Fitting a nanobody to a phosphotransferase surface

Exposed methionine, valine and leucine side chains invite a nonpolar partner, but the amides and acids beside them need hydrogen bonds or access to water. A binder must satisfy both at this site on phosphoenolpyruvate--glycerone phosphotransferase from Caldanaerobius. All structures and binding effects described here are computed, not measured.

Target: MVNIVLVSHSKKMAEGLQDLLYDMVKDSVRVVAVGGLEGDSLGTDAGRILNAIEEVYTDDGVVVITDLGSAVVSAQMAINMIEDEKKRNNVRIADCPFLEGAVAAVLEASIRGKIEDVLNAAQQARDYGKIV

Starting nanobody: EVQLVESGGGQVETGGSLRLSCQASGSDFSDLGLAWFRQRPGKEREFVATIEPDNDRTTYGSSVKGRFTISRDNAKSTVYLQMNSLKPEDTAVYYCYAAGVTFESWGQGTQVTVSS

Modelled complex:
Amino acid sequence: MVNIVLVSHSKKMAEGLQDLLYDMVKDSVRVVAVGGLEGDSLGTDAGRILNAIEEVYTDDGVVVITDLGSAVVSAQMAINMIEDEKKRNNVRIADCPFLEGAVAAVLEASIRGKIEDVLNAAQQARDYGKIV
Amino acid sequence: EVQLVESGGGQVETGGSLRLSCQASGSDFSDLGLAWFRQRPGKEREFVATIEPDNDRTTYGSSVKGRFTISRDNAKSTVYLQMNSLKPEDTAVYYCYAAGVTFESWGQGTQVTVSS
Repeated sequence: MVNIVLVSHSKKMAEGLQDLLYDMVKDSVRVVAVGGLEGDSLGTDAGRILNAIEEVYTDDGVVVITDLGSAVVSAQMAINMIEDEKKRNNVRIADCPFLEGAVAAVLEASIRGKIEDVLNAAQQARDYGKIV
Repeated sequence: EVQLVESGGGQVETGGSLRLSCQASGSDFSDLGLAWFRQRPGKEREFVATIEPDNDRTTYGSSVKGRFTISRDNAKSTVYLQMNSLKPEDTAVYYCYAAGVTFESWGQGTQVTVSS
């Protein structure tokens, strides 16, 4: 099962999205929220992202979804902190909108999509407006 | 992208200190996540220290915490690794690493040798 790590500068935003995704897929996909710093400060932390990745990692892989571009930087650093090359290559960042990409990713993962299918689903969310 | 050039490696006795420098060119340095990694002979690459772009938060490998300090000087486009209380097991090639939103870059490495 591909699992999901949500990275936001805001703890509340990451946890809010985690709650929304849980309502959609329950326990079929593990979704871990990472965000914020001490005392409700905004920011990202590569070490905390690494811990979240380690918590949910399986050989099916992990997809990381970020809010702002600077969270991509922290996620990239976290992935490089993984020593095992096979594991490191199985952790992927989706280039997608935070909310819409995460919804698409978790739905694809819930039907046992492989990591490339999950990434493609997330990235296609770039193309969707709310008013069709 | 950025080009990264390490310096400051060399030979030092156990208990000694070294300061590694890594100068970056190309991209806006203040937006980069920066790190030091090392590879000991016959081992896989391991993380040593990271520093975040926005908030300067640092993370250290357990074997170096308390002895090594990562820092950055945005005016000089340089990241540093201050290594104190060096041990023979710190002998490795040390690599500078930078992450941007769309890219990552590695330096060529600098050798640190800690003798008994």

Numbering runs sequentially along each chain. The binder's CDR3 and framework meet a target helix bearing V73, Q76, M77, N80 and M81, while CDR2 also reaches the target's loop residues L37 and D45. Swaps are always in the binder, and the residues they touch are the target's. Each variant is built on and compared with the working design, the best so far.

In G33K/L34I/Y97F, the CDR1 residues G33 and L34 originally graze M77, with G33 also near V73, while Y97 in CDR3 packs against N80 and hydrogen-bonds to it. Once this variant is adopted, the binder is predicted to bind far more loosely. No reliable pose emerges. Phenylalanine lacks tyrosine's hydroxyl, and lysine may crowd the helix, but the effects cannot be separated.

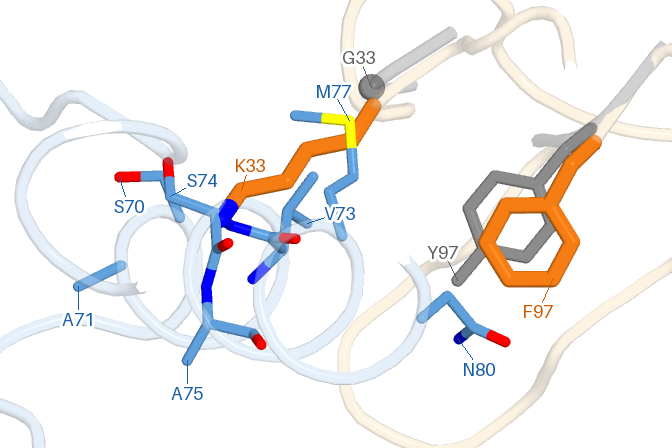
Y97F and G33K laid onto the earlier pose near target V73, M77 and N80, with old side chains gray, new ones orange and target residues blue. Only one of the repeated predictions is pictured each time, with dashes for its possible hydrogen bonds; the text counts only contacts that most of the models share.

R57I/A99S replaces a CDR2 arginine that rests on L37 and forms salt bridges with E38 and D45, though close to the like charge of R48. A99 in CDR3 only brushes V73, Q76 and M77. The pair is expected to raise affinity and becomes the working design. I57 keeps the L37 contact, S99 and the binder's G100 backbone hydrogen-bond to Q76, and its E104 packs there too. Better engagement of Q76 and relief from R48 may outweigh the lost salt bridges.

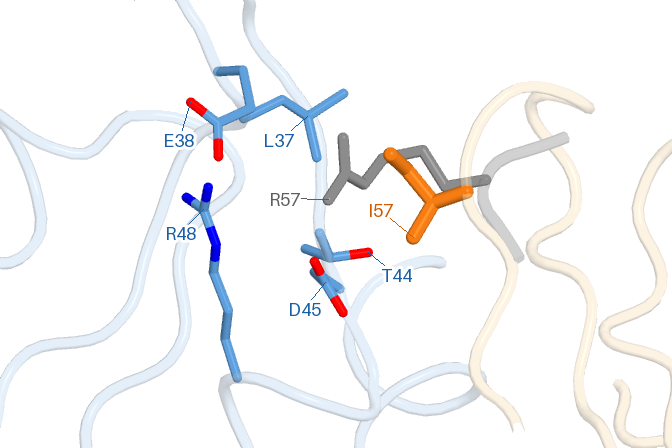
R57I beside target L37, E38, D45 and R48.

D31N/V101T alters D31 in CDR1, which has no steady contact, and V101 in CDR3, which lies against G69. The binder is predicted to attach about as firmly as before, and the swaps are not kept. N31 grazes V73, and T101 still meets G69, probably because threonine shares valine's branched shape.

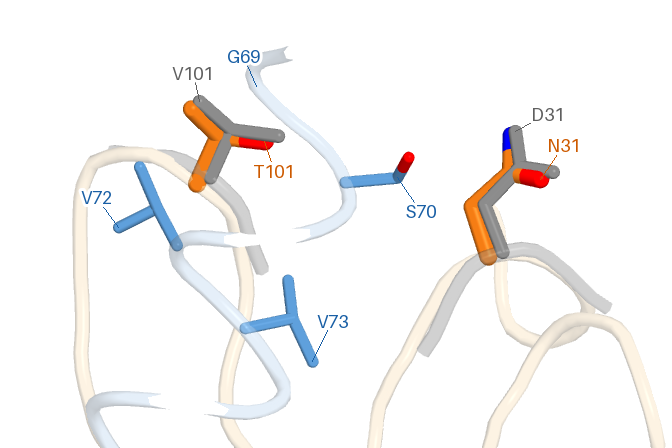
V101T and D31N near target G69, S70 and V73.

E52M/S99T/V101F changes the residues on Q76 and G69, along with E52 in CDR2, which sits against the like-charged D45 but hydrogen-bonds to S74 and the A46 backbone. In the model, these swaps greatly impair binding. M52 packs on V73, S74 and M77, T99 on V73, and F101 on G69 and S70. The hydrogen bonds from binder positions 52, 99 and 100 disappear, and the added packing apparently cannot repay them.

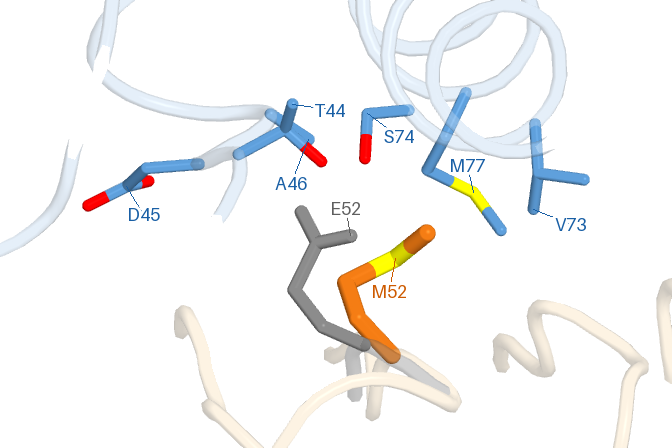
E52M among target D45, A46, S74 and M77.

I51V/S99N shortens a CDR2 residue that skims M77 and replaces the serine bonded to Q76. Predicted affinity comes out about even, so the working design stands. V51 makes no steady contact, and N99 bonds to the V73 backbone. Contacts with Q76 are lost while packing on M77 grows, which may amount to a fair trade.

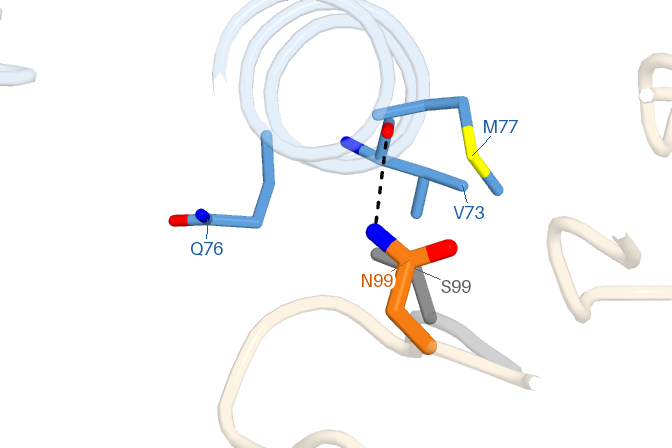
S99N beside target V73, Q76 and M77.

L32G/Y97H pairs a CDR1 position lacking steady contact with the tyrosine on N80. With these swaps in place, computed binding is much weaker. The model finds no dependable pose. Glycine may loosen CDR1, and histidine offers less surface than tyrosine, but neither can be singled out.

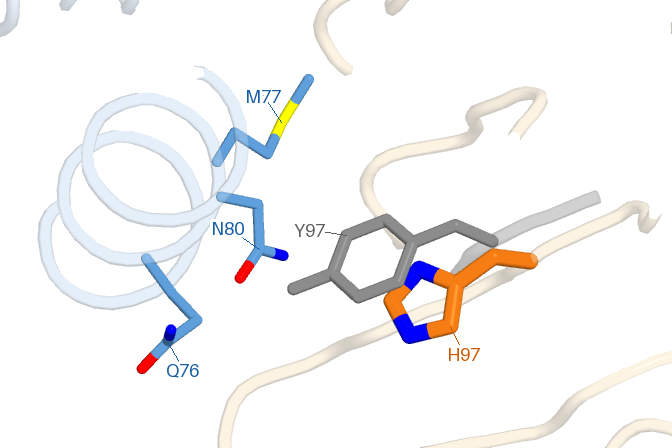
Y97H near target Q76, M77 and N80.

L32I/L34Y/T59K changes the noncontacting L32, the L34 that skirts M77, and T59, a CDR2 residue packed on M81. Once these swaps are made, the binder is predicted to hold the target far more loosely. Its placement is uncertain. Lysine may suit the methionine poorly, or tyrosine may disturb the seating of CDR1.

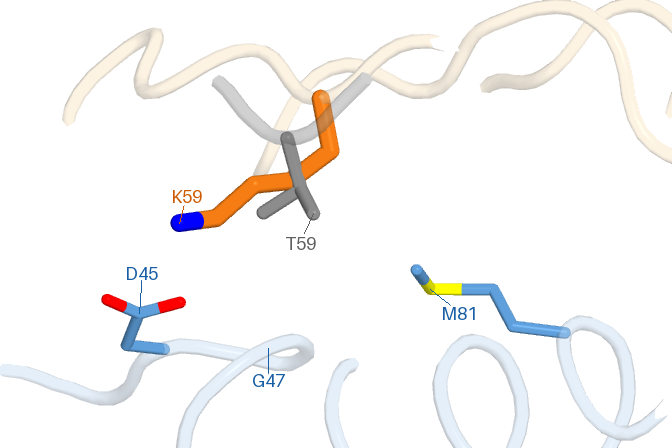
T59K near target D45, G47 and M81.

G33M/L34H replaces both CDR1 residues at the edge of M77. The pair is expected to lower affinity sharply. Again there is no trustworthy pose. Glycine may be all that fits against the helix, although a polar histidine could also upset the nanobody's own packing.

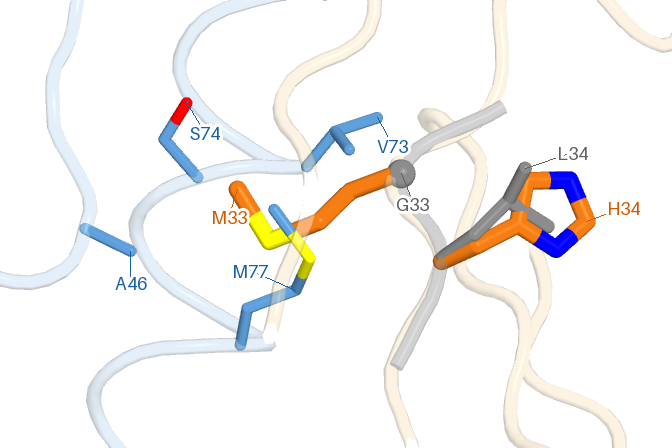
G33M and L34H laid onto the earlier pose near target V73, S74 and M77.

Y97H/E104A changes both CDR3 side chains that hydrogen-bond to N80, of which E104 also packs on Q76. Carrying these swaps, the binder is predicted to attach less firmly. H97 retains a bond to N80, but A104 loses contact, and the binder's S99 and G100 let go of Q76. A long polar residue at 104 may help hold this loop against the helix.

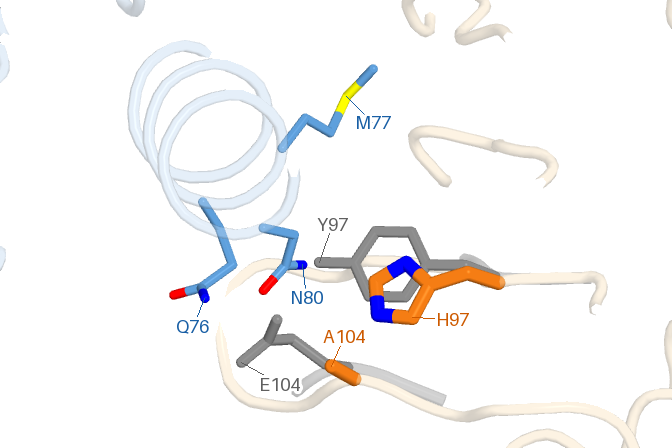
Y97H and E104A beside target Q76 and N80.

D31I/I57V replaces the noncontacting aspartate and trims the isoleucine on L37. In the model, the pair improves binding, and it joins the working design. I31 has no steady partner, while V57 packs on D45 as well as L37. The smaller side chain may seat CDR2 more closely, though the change at 31 could contribute indirectly.

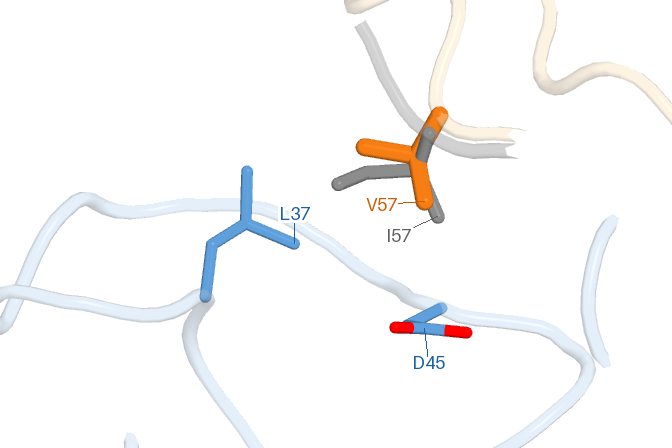
I57V between target L37 and D45.

Y97A/S99L removes the tyrosine, which now packs on M77 as well as bonding to N80, and the serine bonded to Q76. Predicted affinity comes out behind that of the working design. L99 packs on Q76 and M77, but A97 makes no steady contact and the binder's G100 and E104 release Q76. Leucine's packing seems too little to offset these losses.

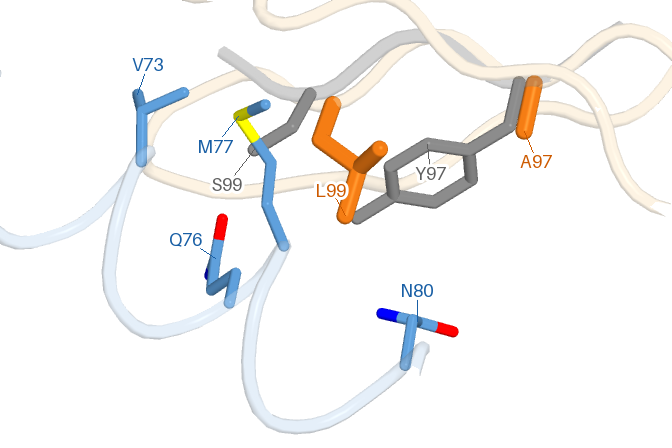
S99L and Y97A facing target Q76, M77 and N80.

P53D/Y97I changes the same tyrosine and a CDR2 proline that rests on V73. With both in place, modelled binding is far weaker. No pose is convincing. Aspartate would put charge against a valine, and isoleucine's side chain cannot hydrogen-bond to N80, so either could be responsible.

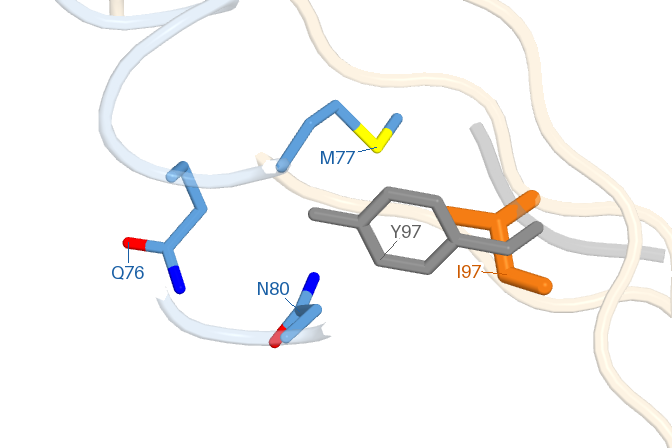
Y97I near target M77 and N80.

T59M/S99Y replaces the threonine, now packed on G47 and M81, and the serine at Q76. Once this variant is adopted, the binder is expected to bind much more loosely. The complex cannot be placed with confidence. Both new side chains are considerably larger and may hold the surfaces apart.

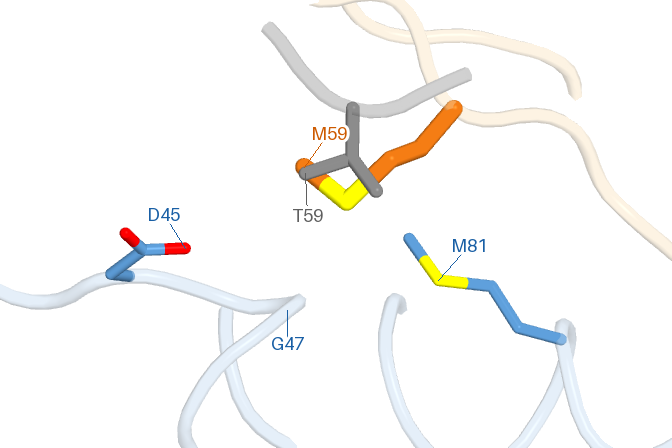
T59M near target G47 and M81.

V57I/S99V/E104Q alters the valine on L37 and D45, the serine bonded to Q76, and the glutamate touching Q76 and N80. The combination is expected to lower affinity greatly. I57 retains only L37, V99 packs on V73, Q76 and M77, and Q104 keeps the glutamate's contacts. Hydrogen bonds to Q76 from binder positions 99 and 100 are gone, but these changes do not readily explain so large a drop.

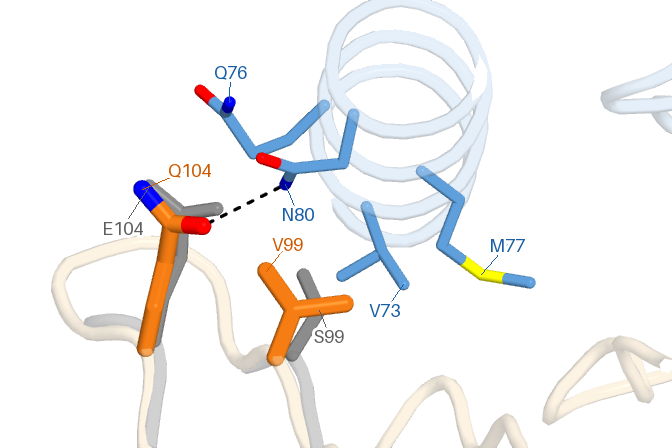
S99V and E104Q along target V73, Q76, M77 and N80.

L34F/N55I/V101G changes the leucine near M77, a CDR2 asparagine packed on L37, and the valine on G69. Carrying these swaps, the binder is predicted to attach far less firmly. F34 still only grazes M77, and I55 merely brushes L37 and T44. The G101 backbone bonds to Q76, but the binder's G100 and E104 lose their hold there. Reduced packing in both CDR2 and CDR3 is a plausible cause.

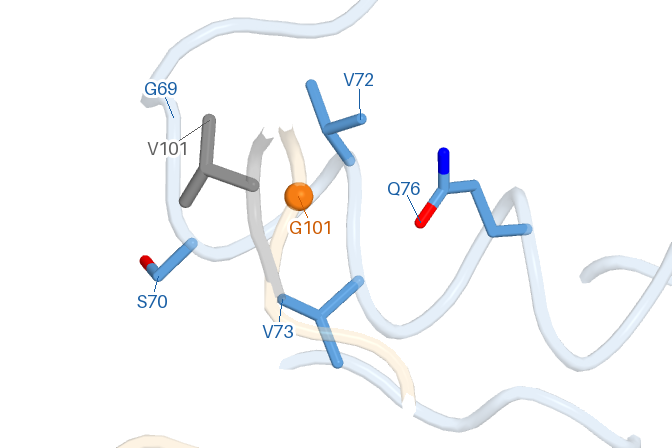
V101G near target G69, V73 and Q76.

Y97Q/S99V/E104Q changes the CDR3 side chains that together touch Q76, M77 and N80. In the model, these swaps improve binding, and they enter the working design. Q97 and Q104 both hydrogen-bond to N80, and V99 packs on V73, Q76 and M77. In CDR2, T50 gains M77, T59 bonds to the G47 backbone, and E52 no longer sits close to D45's charge. S99V/E104Q fared very differently alongside I57 and Y97, so context matters. The slimmer glutamine may give V99 room to settle, though the comparison cannot separate position 97 from 57.

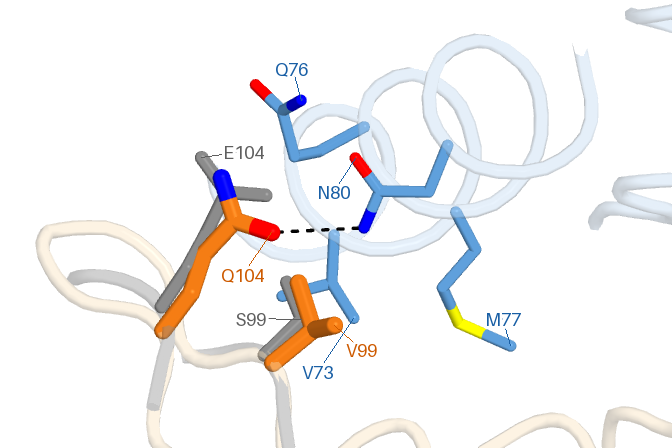
S99V and E104Q with target V73, Q76, M77 and N80.

G33A/Q97R changes the glycine beside V73 and M77 and the glutamine bonded to N80. Predicted affinity falls far behind. No reliable pose remains. Even a methyl group may crowd position 33, or arginine may be too long and highly charged for 97.

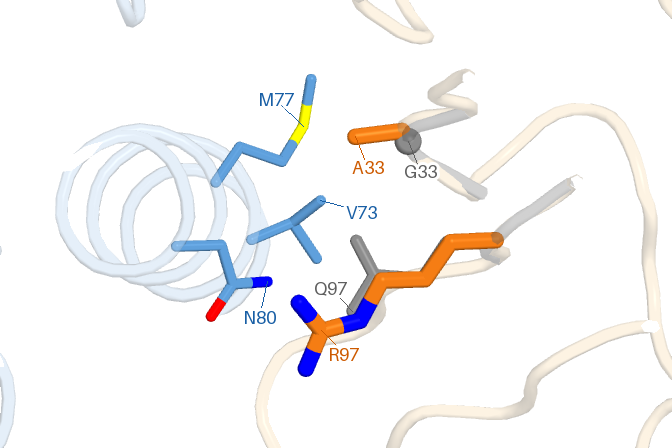
Q97R and G33A laid onto the earlier pose near target V73, M77 and N80.

G33I/D54N/Q104H alters that glycine, a CDR2 aspartate that now only grazes H9, and the glutamine on Q76 and N80. With these swaps in place, computed binding is much weaker. The pose is again unresolved. Crowding at 33 would fit the other variants there, although none changes that position alone.

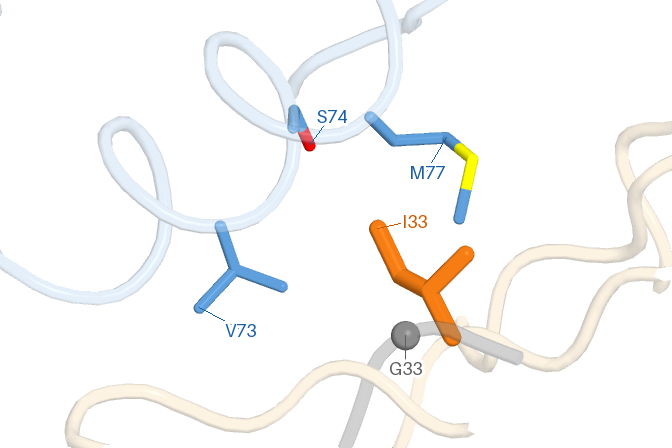
G33I near target V73, S74 and M77.

The best design overall carries D31I/R57V/Y97Q/A99V/E104Q. It has a confidently modelled interface and is predicted to bind far better than the starting nanobody.

Final design: EVQLVESGGGQVETGGSLRLSCQASGSDFSILGLAWFRQRPGKEREFVATIEPDNDVTTYGSSVKGRFTISRDNAKSTVYLQMNSLKPEDTAVYYCQAVGVTFQSWGQGTQVTVSS

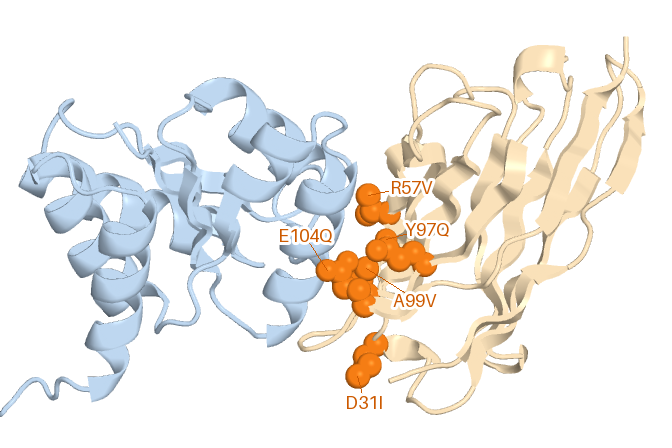
The whole final complex, with the target pale blue, the binder pale orange and side chains that differ from the start as orange spheres.

For this target, the predictions favor compact packing along the helix, with polar partners for its polar groups. N80 is best met by glutamines at binder positions 97 and 104, used together with a valine at 99 that covers the target's V73, Q76 and M77. The binder's F37 packs on N80, its F47, T50 and T59 cover M81, and its P53 and V101 suit the target's V73 and G69. In CDR2, the predictions favor keeping E52 for its bonds to the target's S74 and A46 backbone, and N55 for L37 and the T44 backbone. A small nonpolar residue at 57 serves without salt bridges.

The predictions disfavor replacing the binder's G33 or L34, lengthening its T59, putting an aromatic ring at 99, or removing the hydrogen-bonding groups at 52, 97 and 104. Each of these was tried only alongside other swaps, so the warnings are firmer for the combinations than for any single residue.